Target: 5-hydroxyisourate hydrolase

Target sequence: MSGLSTHVLDAVTGKPAAGIRVALFRATDGEIAAADTNTDGRVPELLPGPIDAGNYRLSFDTGSYFETLGTETFYPEVSISFVVDDPDAHYHVPLLLSPFAYSTYRGS

Starting binder sequence: SEVKNFLNRLDFLLDFAKHLRKQLPAHYFRLERAVRLLKRMIREVKKDGVVTAEQKKEAQEVVDEIHEINQ

Backbone model:
């Protein structure tokens, strides 16, 4: 119910982007969690809830992912900063990833 | 399988488009069109059990449109 999750779709291949290292940083604490996306392109629980209020940053190692595929990319990394204001809420931060563009939103 | 992966792609894009449609009223009609197109493709692929070249092109166009709107 609570906690932090993500999901990465490789928009060029149309496949889940498996094996991307995703790290979570808290502004005051540095890196506090990390995991690789699974075969569905997901990290179902990068951080269990409740999540302390504050400013956070997700970092996706997209450079290594595309390097493994032999694909040129504009992004050695994709970094998404967001605010947690309700520790009991669920935070889902998906990434639609292309080599030269990305999009994100707060999902559920 | 190609069908399962494509349906997963369409489901991801559908959720994304629905969310953006709610959050970005200035783009409502573009995103509503994308939502309807994605739903149609899901029905067709589930019914036919195959993914066509036209469906792959249409899905890529939705990706490109989402990236454009979200920039």
């Amino acid at each position: 119910m609570s906690g932090l999750s993500t999901h990465v779709l490789d928009a060029v291949t149309g496949k889940p982007a498996a094996g991307i290292r995703v790290a979570l940083f808290r502004a005051t604490d540095g890196e506090i969690a990390a995991a690789d996306t699974n075969t569905d392109g997901r990290v179902p629980e990068l951080l269990p809830g409740p999540i302390d209020a504050g400013n956070y940053r997700l970092s996706f190692d997209t450079g290594s992912y595309f390097e493994t595929l032999g694909t040129e990319t504009f992004y050695p990394e994709v970094s998404i900063s967001f605010v947690v204001d309700d520790p009991d809420a669920h935070y889902h931060v998906p990434l639609l990833l292309s080599p030269f563009a990305y999009s994100t939103y707060r999902g559920s | 399988s190609e069908v399962k992966n494509f349906l997963n792609r369409l489901d991801f894009l559908l959720d994304f488009a629905k969310h953006l449609r709610k959050q970005l009223p200035a783009h409502y009609f573009r995103l509503e069109r994308a939502v309807r197109l994605l739903k149609r493709m899901i029905r067709e692929v589930k019914k036919d059990g195959v993914v066509t070249a036209e469906q792959k092109k249409e899905a890529q166009e939705v990706v490109d449109e989402i990236h454009e709107i979200n920039q």

All structures and binding outcomes here come from computation rather than from experimental measurement.

## Step 1: N70H

Problem: Asn70, in the binder's third helix, rests against target Ser103 and hydrogen-bonds to the backbone of target Thr104. Does N70H enhance predicted affinity over the starting design?

Solution: No, it is comparable, and Asn70 stays. Histidine makes the same contact and the same hydrogen bond, so either polar side chain seems able to fill this role.

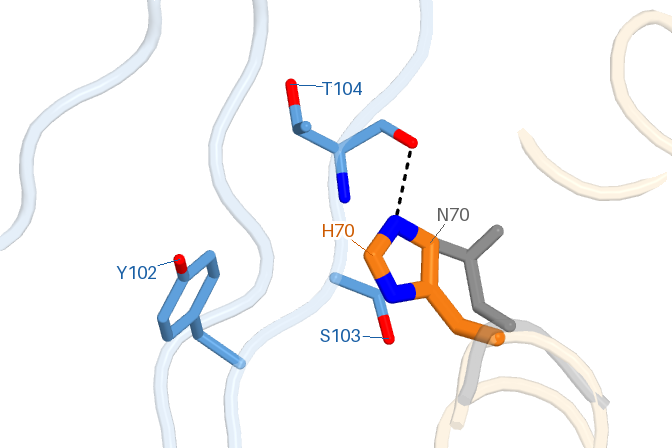
N70H near target Tyr102, Ser103 and Thr104, with the old side chain in gray, the new one in orange and target residues in blue. Each close-up shows one of several predicted models, with close polar atoms joined by dashes; the text follows the consensus of the predictions, so the two can differ.

## Step 2: N5R

Problem: Asn5, in the binder's first helix, only grazes target Gly14, Lys15 and Pro16. Does the N5R variant gain or lose affinity?

Solution: Neither; predicted affinity is conserved, and the substitution is set aside. Arginine settles against target Lys15, but pairing positive charges may cancel the benefit of closer contact.

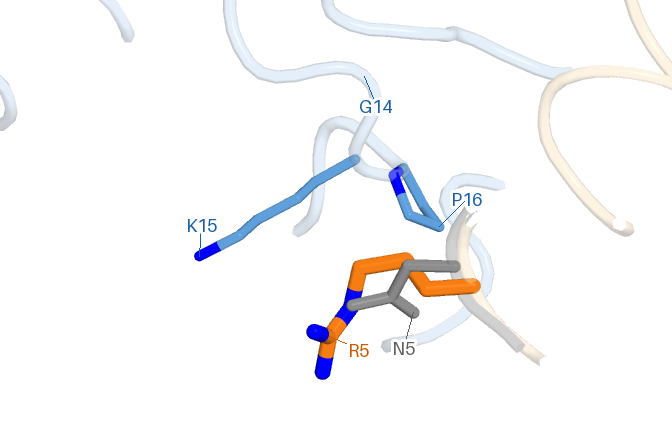
N5R beside target Gly14, Lys15 and Pro16.

## Step 3: F16M

Problem: Phe16, in the binder's first helix, lies against target Leu96, Ser103, Thr104 and Tyr105. How would you describe the impact of F16M on binding?

Solution: Strongly positive, according to the prediction, and this becomes the best design so far. Methionine keeps the same partners, while binder Leu20 now reaches target Tyr105. A slimmer, flexible hydrophobic side chain probably lets the helix seat better than the rigid ring does.

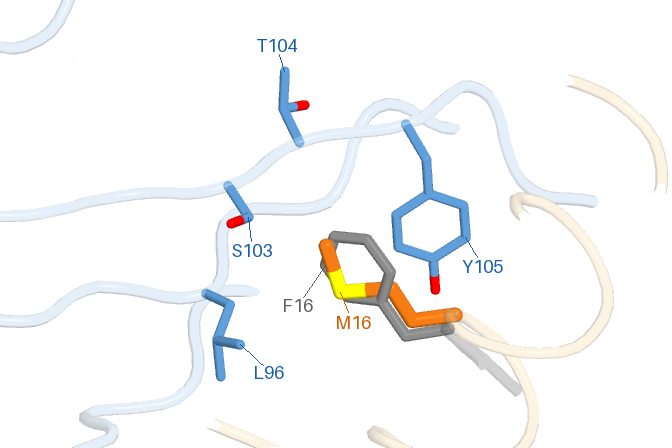
F16M among target Leu96, Ser103, Thr104 and Tyr105.

## Step 4: D15Y

Problem: Binder Asp15, in the first helix, hydrogen-bonds to target Tyr105. Does D15Y weaken or strengthen association relative to the best design so far?

Solution: It weakens the modelled association, so Asp15 remains. The new tyrosine leans on target Tyr105 and hydrogen-bonds to the backbone of target Ser108. However, the original hydrogen bond disappears, as does the one from binder His19 to target Ser108. The bulky, neutral ring likely disturbs a polar network that suits a carboxylate.

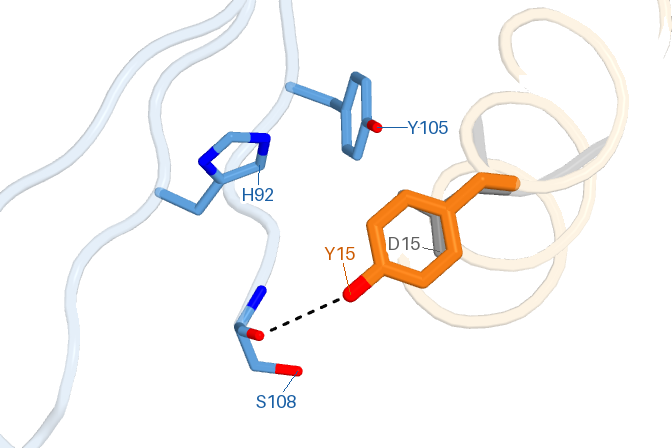
D15Y with target His92, Tyr105 and Ser108.

## Step 5: Q71I

Problem: Gln71, at the binder's tail, has no lasting contact with the target. Does the Q71I variant show enhanced affinity?

Solution: No, computed affinity is diminished, and Gln71 is retained. Isoleucine only brushes target Tyr102, Ser103 and Thr104, and these faint contacts do not explain the loss.

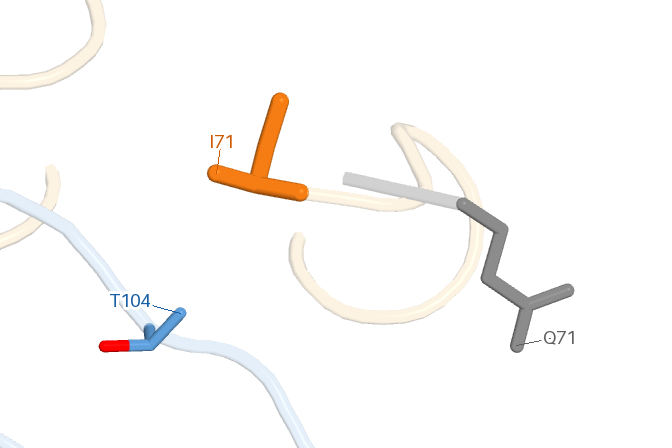
Q71I near target Thr104, with the old binder superimposed on the new pose.

## Step 6: L20V

Problem: Binder Leu20, in the first helix, sits against target Tyr105. Does the L20V variant gain or lose affinity?

Solution: It loses a great deal of predicted affinity and is dropped. Valine still touches target Tyr105, but binder Met16 loses contact with target Thr104, and binder Asn70 switches its hydrogen bond from the target's Thr104 backbone to Ser103. The shorter, β-branched side chain may shift how the binder sits.

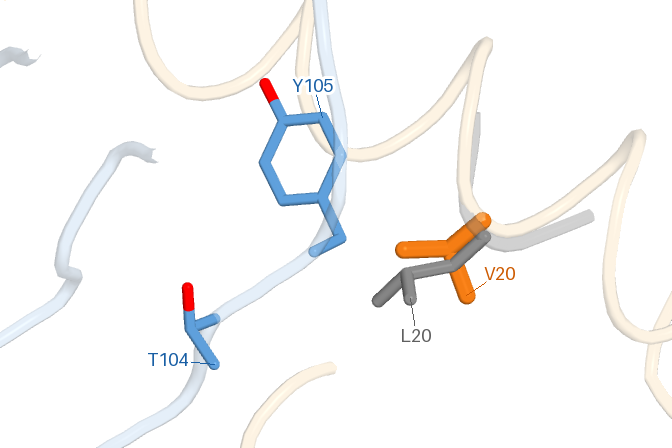
L20V next to target Thr104 and Tyr105.

## Step 7: Q60L

Problem: Binder Gln60, in the third helix, makes glancing contact with target Ala11. What impact is Q60L expected to have on binding?

Solution: Negligible, most likely, so Gln60 stays. Leucine skims target Ala11 and Val12, apparently burying too little hydrophobic surface to matter.

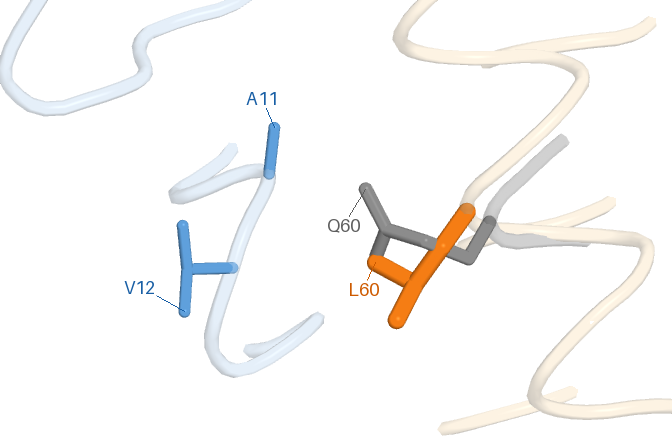
Q60L alongside target Ala11 and Val12.

## Step 8: F12M

Problem: Phe12, in the binder's first helix, nestles among target His7, Leu9, Pro94, Leu95 and Leu96. Does F12M weaken or strengthen the association?

Solution: It is predicted to weaken it greatly, and Phe12 is kept. Methionine misses target His7 while retaining the other partners. Binder Met16 also loses contact with target Thr104, and binder Gln23 and Asn70 lose hydrogen bonds to the target backbone, though Asn70 gains one to target Ser103. This largely nonpolar patch seems to need a broad, flat ring.

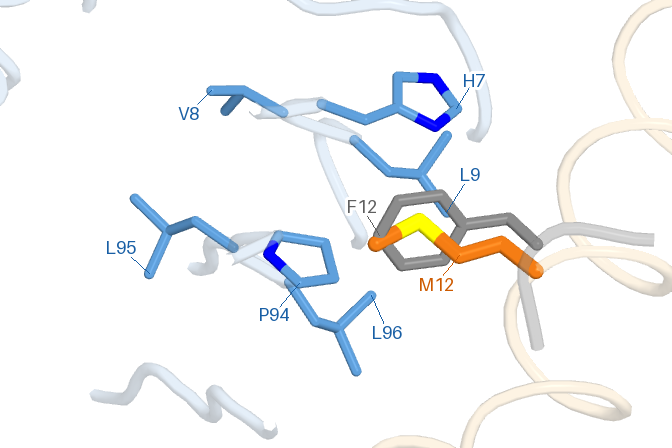
F12M among target His7, Val8, Leu9, Pro94, Leu95 and Leu96.

## Step 9: Q23F

Problem: Binder Gln23, in the first helix, hydrogen-bonds to the backbone of target Arg106. Does Q23F enhance affinity over the best design so far?

Solution: No, predicted affinity is sharply diminished, and the substitution is discarded. Phenylalanine cannot make that bond and finds no stable contact. Binder Leu20 also parts from target Tyr105. A new hydrogen bond between binder Asn70 and target Ser103 apparently cannot compensate.

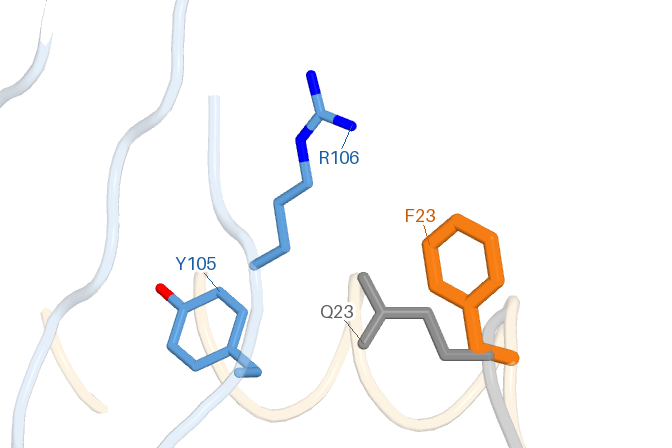
Q23F near target Tyr105 and Arg106.

## Step 10: R9T

Problem: Binder Arg9, in the first helix, lies against target Gly14. Does the R9T variant gain or lose affinity?

Solution: Neither; computed affinity is conserved, and Arg9 stays. Threonine touches target Leu9 and Gly14 and hydrogen-bonds to the latter's backbone. This suggests that arginine's length and charge are dispensable in this design.

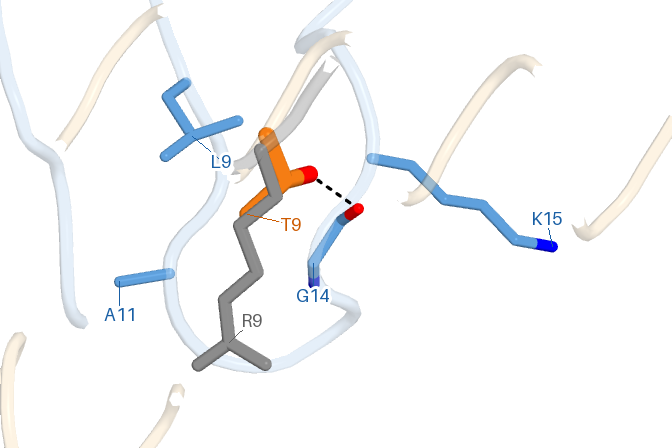
R9T with target Leu9, Ala11, Gly14 and Lys15.

## Step 11: F12W

Problem: Binder Phe12 covers the patch formed by target His7, Leu9, Pro94, Leu95 and Leu96. How would you describe the impact of F12W on binding?

Solution: Negative, the prediction suggests, so phenylalanine remains. Tryptophan keeps those contacts, hydrogen-bonds to target His7 and reaches target Tyr105, yet binder Asn70 loses its bond to the backbone of target Thr104. The larger ring may cover the patch at the expense of fit elsewhere.

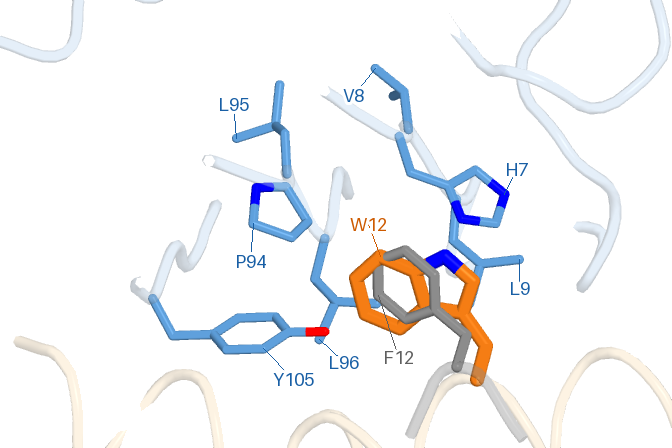
F12W among target His7, Val8, Leu9, Pro94, Leu95, Leu96 and Tyr105.

## Step 12: D15S

Problem: Binder Asp15 shares a hydrogen bond with target Tyr105. Does D15S weaken or strengthen the association?

Solution: It weakens the predicted association and is not kept. Serine still bonds to target Tyr105, but binder Gln23 loses its bond to the backbone of target Arg106. Since serine and tyrosine both fall short, aspartate's charge or shape may matter beyond the hydrogen bond itself.

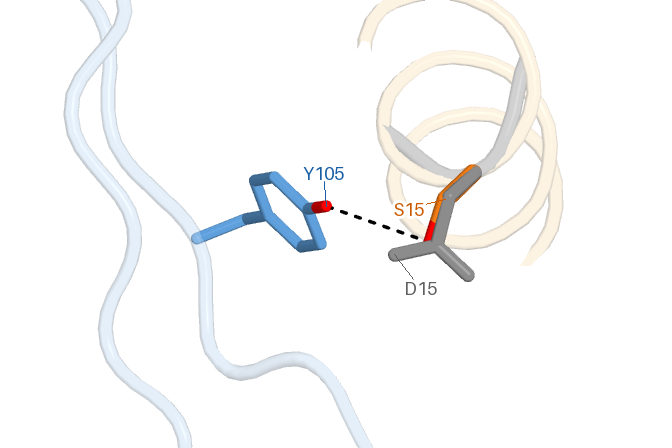
D15S beside target Tyr105.

## Step 13: H19Y

Problem: Binder His19, in the first helix, touches target Tyr105 and Gly107 and hydrogen-bonds to target Ser108. Does the H19Y variant show enhanced affinity?

Solution: No, modelled affinity is greatly diminished, and His19 stays. The new ring contacts only target Tyr105. Binder Asp15 and Leu20 lose their interactions with that residue, and binder Gln23 loses its bond to target Arg106, although binder Asn70 gains one to target Ser103. Tyrosine is probably too large to fit beside the target's terminal loop.

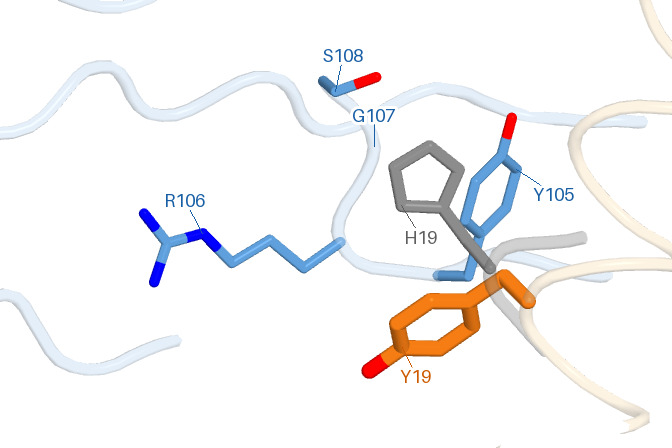
H19Y along target Tyr105, Arg106, Gly107 and Ser108.

## Step 14: H67E

Problem: Binder His67, in the third helix, rests on target Leu96, Ala101 and Tyr102 and hydrogen-bonds to target Ser98 and Ser103. Does the H67E variant gain or lose affinity?

Solution: It gains predicted affinity, and H67E joins F16M in the best design so far. Glutamate merely grazes target Ala11 and Ser98. Binder Leu13 leaves target Leu96, and binder Met16 leaves target Ser103 and Thr104. In exchange, binder Lys4 forms a salt bridge with target Asp40, binder Asn5 meets target Pro16, and binder Asn8 hydrogen-bonds to target His7. Releasing the third helix may let the start of the first helix engage.

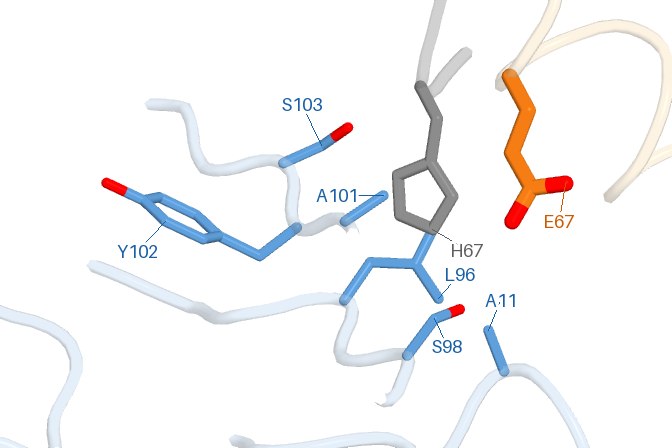
H67E with target Ala11, Leu96, Ser98, Ala101, Tyr102 and Ser103.

## Step 15: R9F

Problem: Binder Arg9 now contacts both Leu9 and Gly14 of the target. What impact is R9F expected to have on binding?

Solution: Strongly negative, most likely, so it is dropped. Phenylalanine keeps both contacts, but the interactions just gained by binder Lys4, Asn5 and Asn8 vanish. Binder Leu13, Met16 and Glu67 settle onto target Leu96, Ser103 and Ala101, respectively. The stiff ring may tip the binder back toward its earlier position.

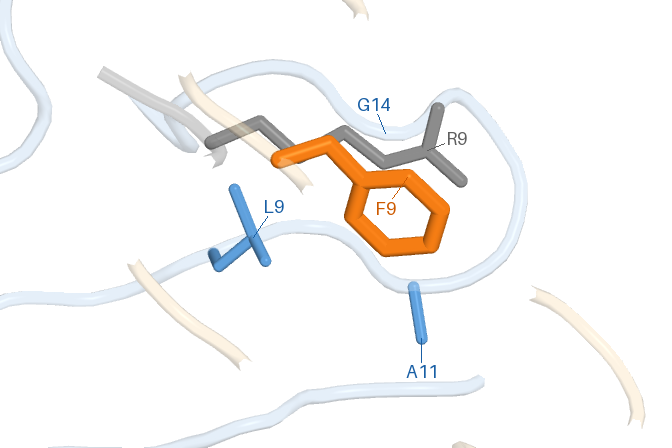
R9F near target Leu9, Ala11 and Gly14.

## Step 16: R9Y

Problem: With binder Arg9 still against target Leu9 and Gly14, does R9Y weaken or strengthen the association?

Solution: It greatly weakens the computed association, and Arg9 remains. Tyrosine keeps the local contacts, and binder Leu13 and Met16 regain target Leu96 and Ser103, but binder Lys4, Asn5 and Asn8 again lose their partners. Given that threonine is tolerated in the earlier design, aromatic bulk is a likelier cause than lost charge.

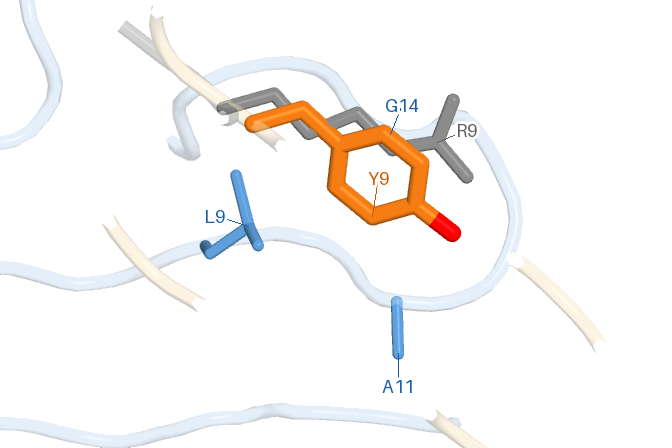
R9Y near target Leu9, Ala11 and Gly14.

## Step 17: L13F

Problem: Binder Leu13, in the first helix, leans on target Leu9. Does L13F enhance affinity over the best design so far?

Solution: Yes, predicted affinity is greatly enhanced, and L13F is carried forward. Phenylalanine spans target Leu9 and Leu96, probably filling a hydrophobic space that leucine no longer covers. This seems to outweigh binder Phe12 losing contact with target Tyr105 and binder His19 letting go of target Gly107 and Ser108.

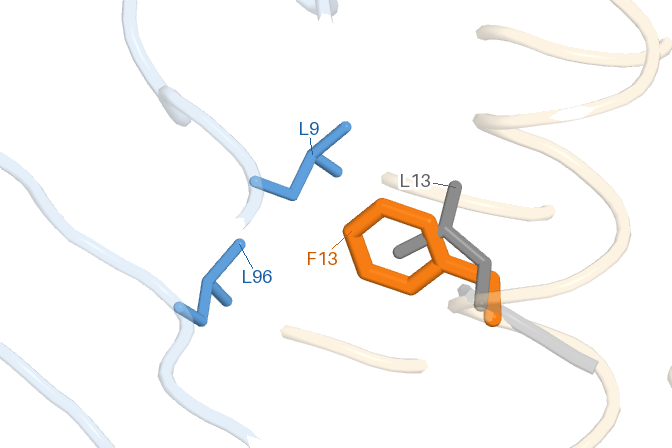
L13F with target Leu9 and Leu96.

## Step 18: M16I

Problem: Binder Met16 lies against target Leu96 and Tyr105, and its backbone hydrogen-bonds to that tyrosine. Does the M16I variant gain or lose affinity?

Solution: It suffers a large predicted loss, so Met16 stays. Isoleucine touches target Pro94 and Tyr105 but gives up target Leu96 and the hydrogen bond. Binder Arg9 and Asp15 detach from target Gly14 and Tyr105, respectively, while binder His19 comes against target Arg106 and Gly107. As the comparison with phenylalanine also suggests, this site seems to prefer a flexible, unbranched chain.

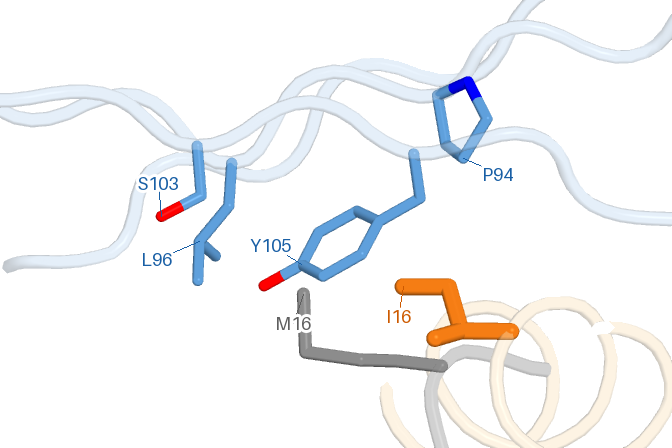
M16I among target Pro94, Leu96, Ser103 and Tyr105.

## What the target wants

The best design overall carries F16M, H67E and L13F. It has a confidently modelled interface and is predicted to bind far better than the starting design.

Final binder sequence: SEVKNFLNRLDFFLDMAKHLRKQLPAHYFRLERAVRLLKRMIREVKKDGVVTAEQKKEAQEVVDEIEEINQ

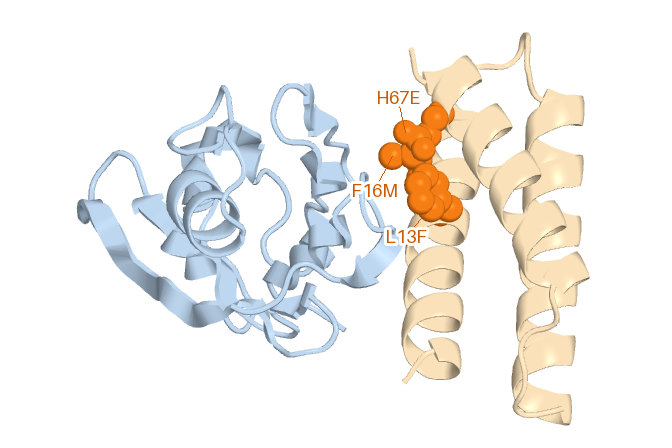
The final complex, with the target in pale blue, the binder in pale orange and the side chains changed by L13F, F16M and H67E as orange spheres.

The predictions favor an interface carried by the binder's first helix, with a hydrophobic center over target Leu9, Pro94 and Leu96. Binder position 12 does best with phenylalanine, ahead of both methionine and tryptophan. Position 13 benefits from a ring that bridges target Leu9 and Leu96, and position 16 from flexible methionine reaching target Leu96 and Tyr105.

Along the target's terminal loop, from Tyr105 to Ser108, the predictions favor the binder's acidic Asp15 and compact, polar His19. Binder Leu20 and Gln23 also outperform their replacements, although neither holds a steady contact in the final model. Binder Asn5 and Asn8 secure the other end, around target His7, Pro16 and Asp40. The third helix appears to need only a light touch, with glutamate preferred to histidine at binder position 67 and binder Asn70 bonding to target Ser103.

Within the binder, the predictions argue against aromatic rings at positions 9, 15 and 23, tyrosine at 19, and β-branched side chains at 16, 20 and 71. They favor judging a substitution by the whole interface, since a contact gained in one place often comes with losses elsewhere.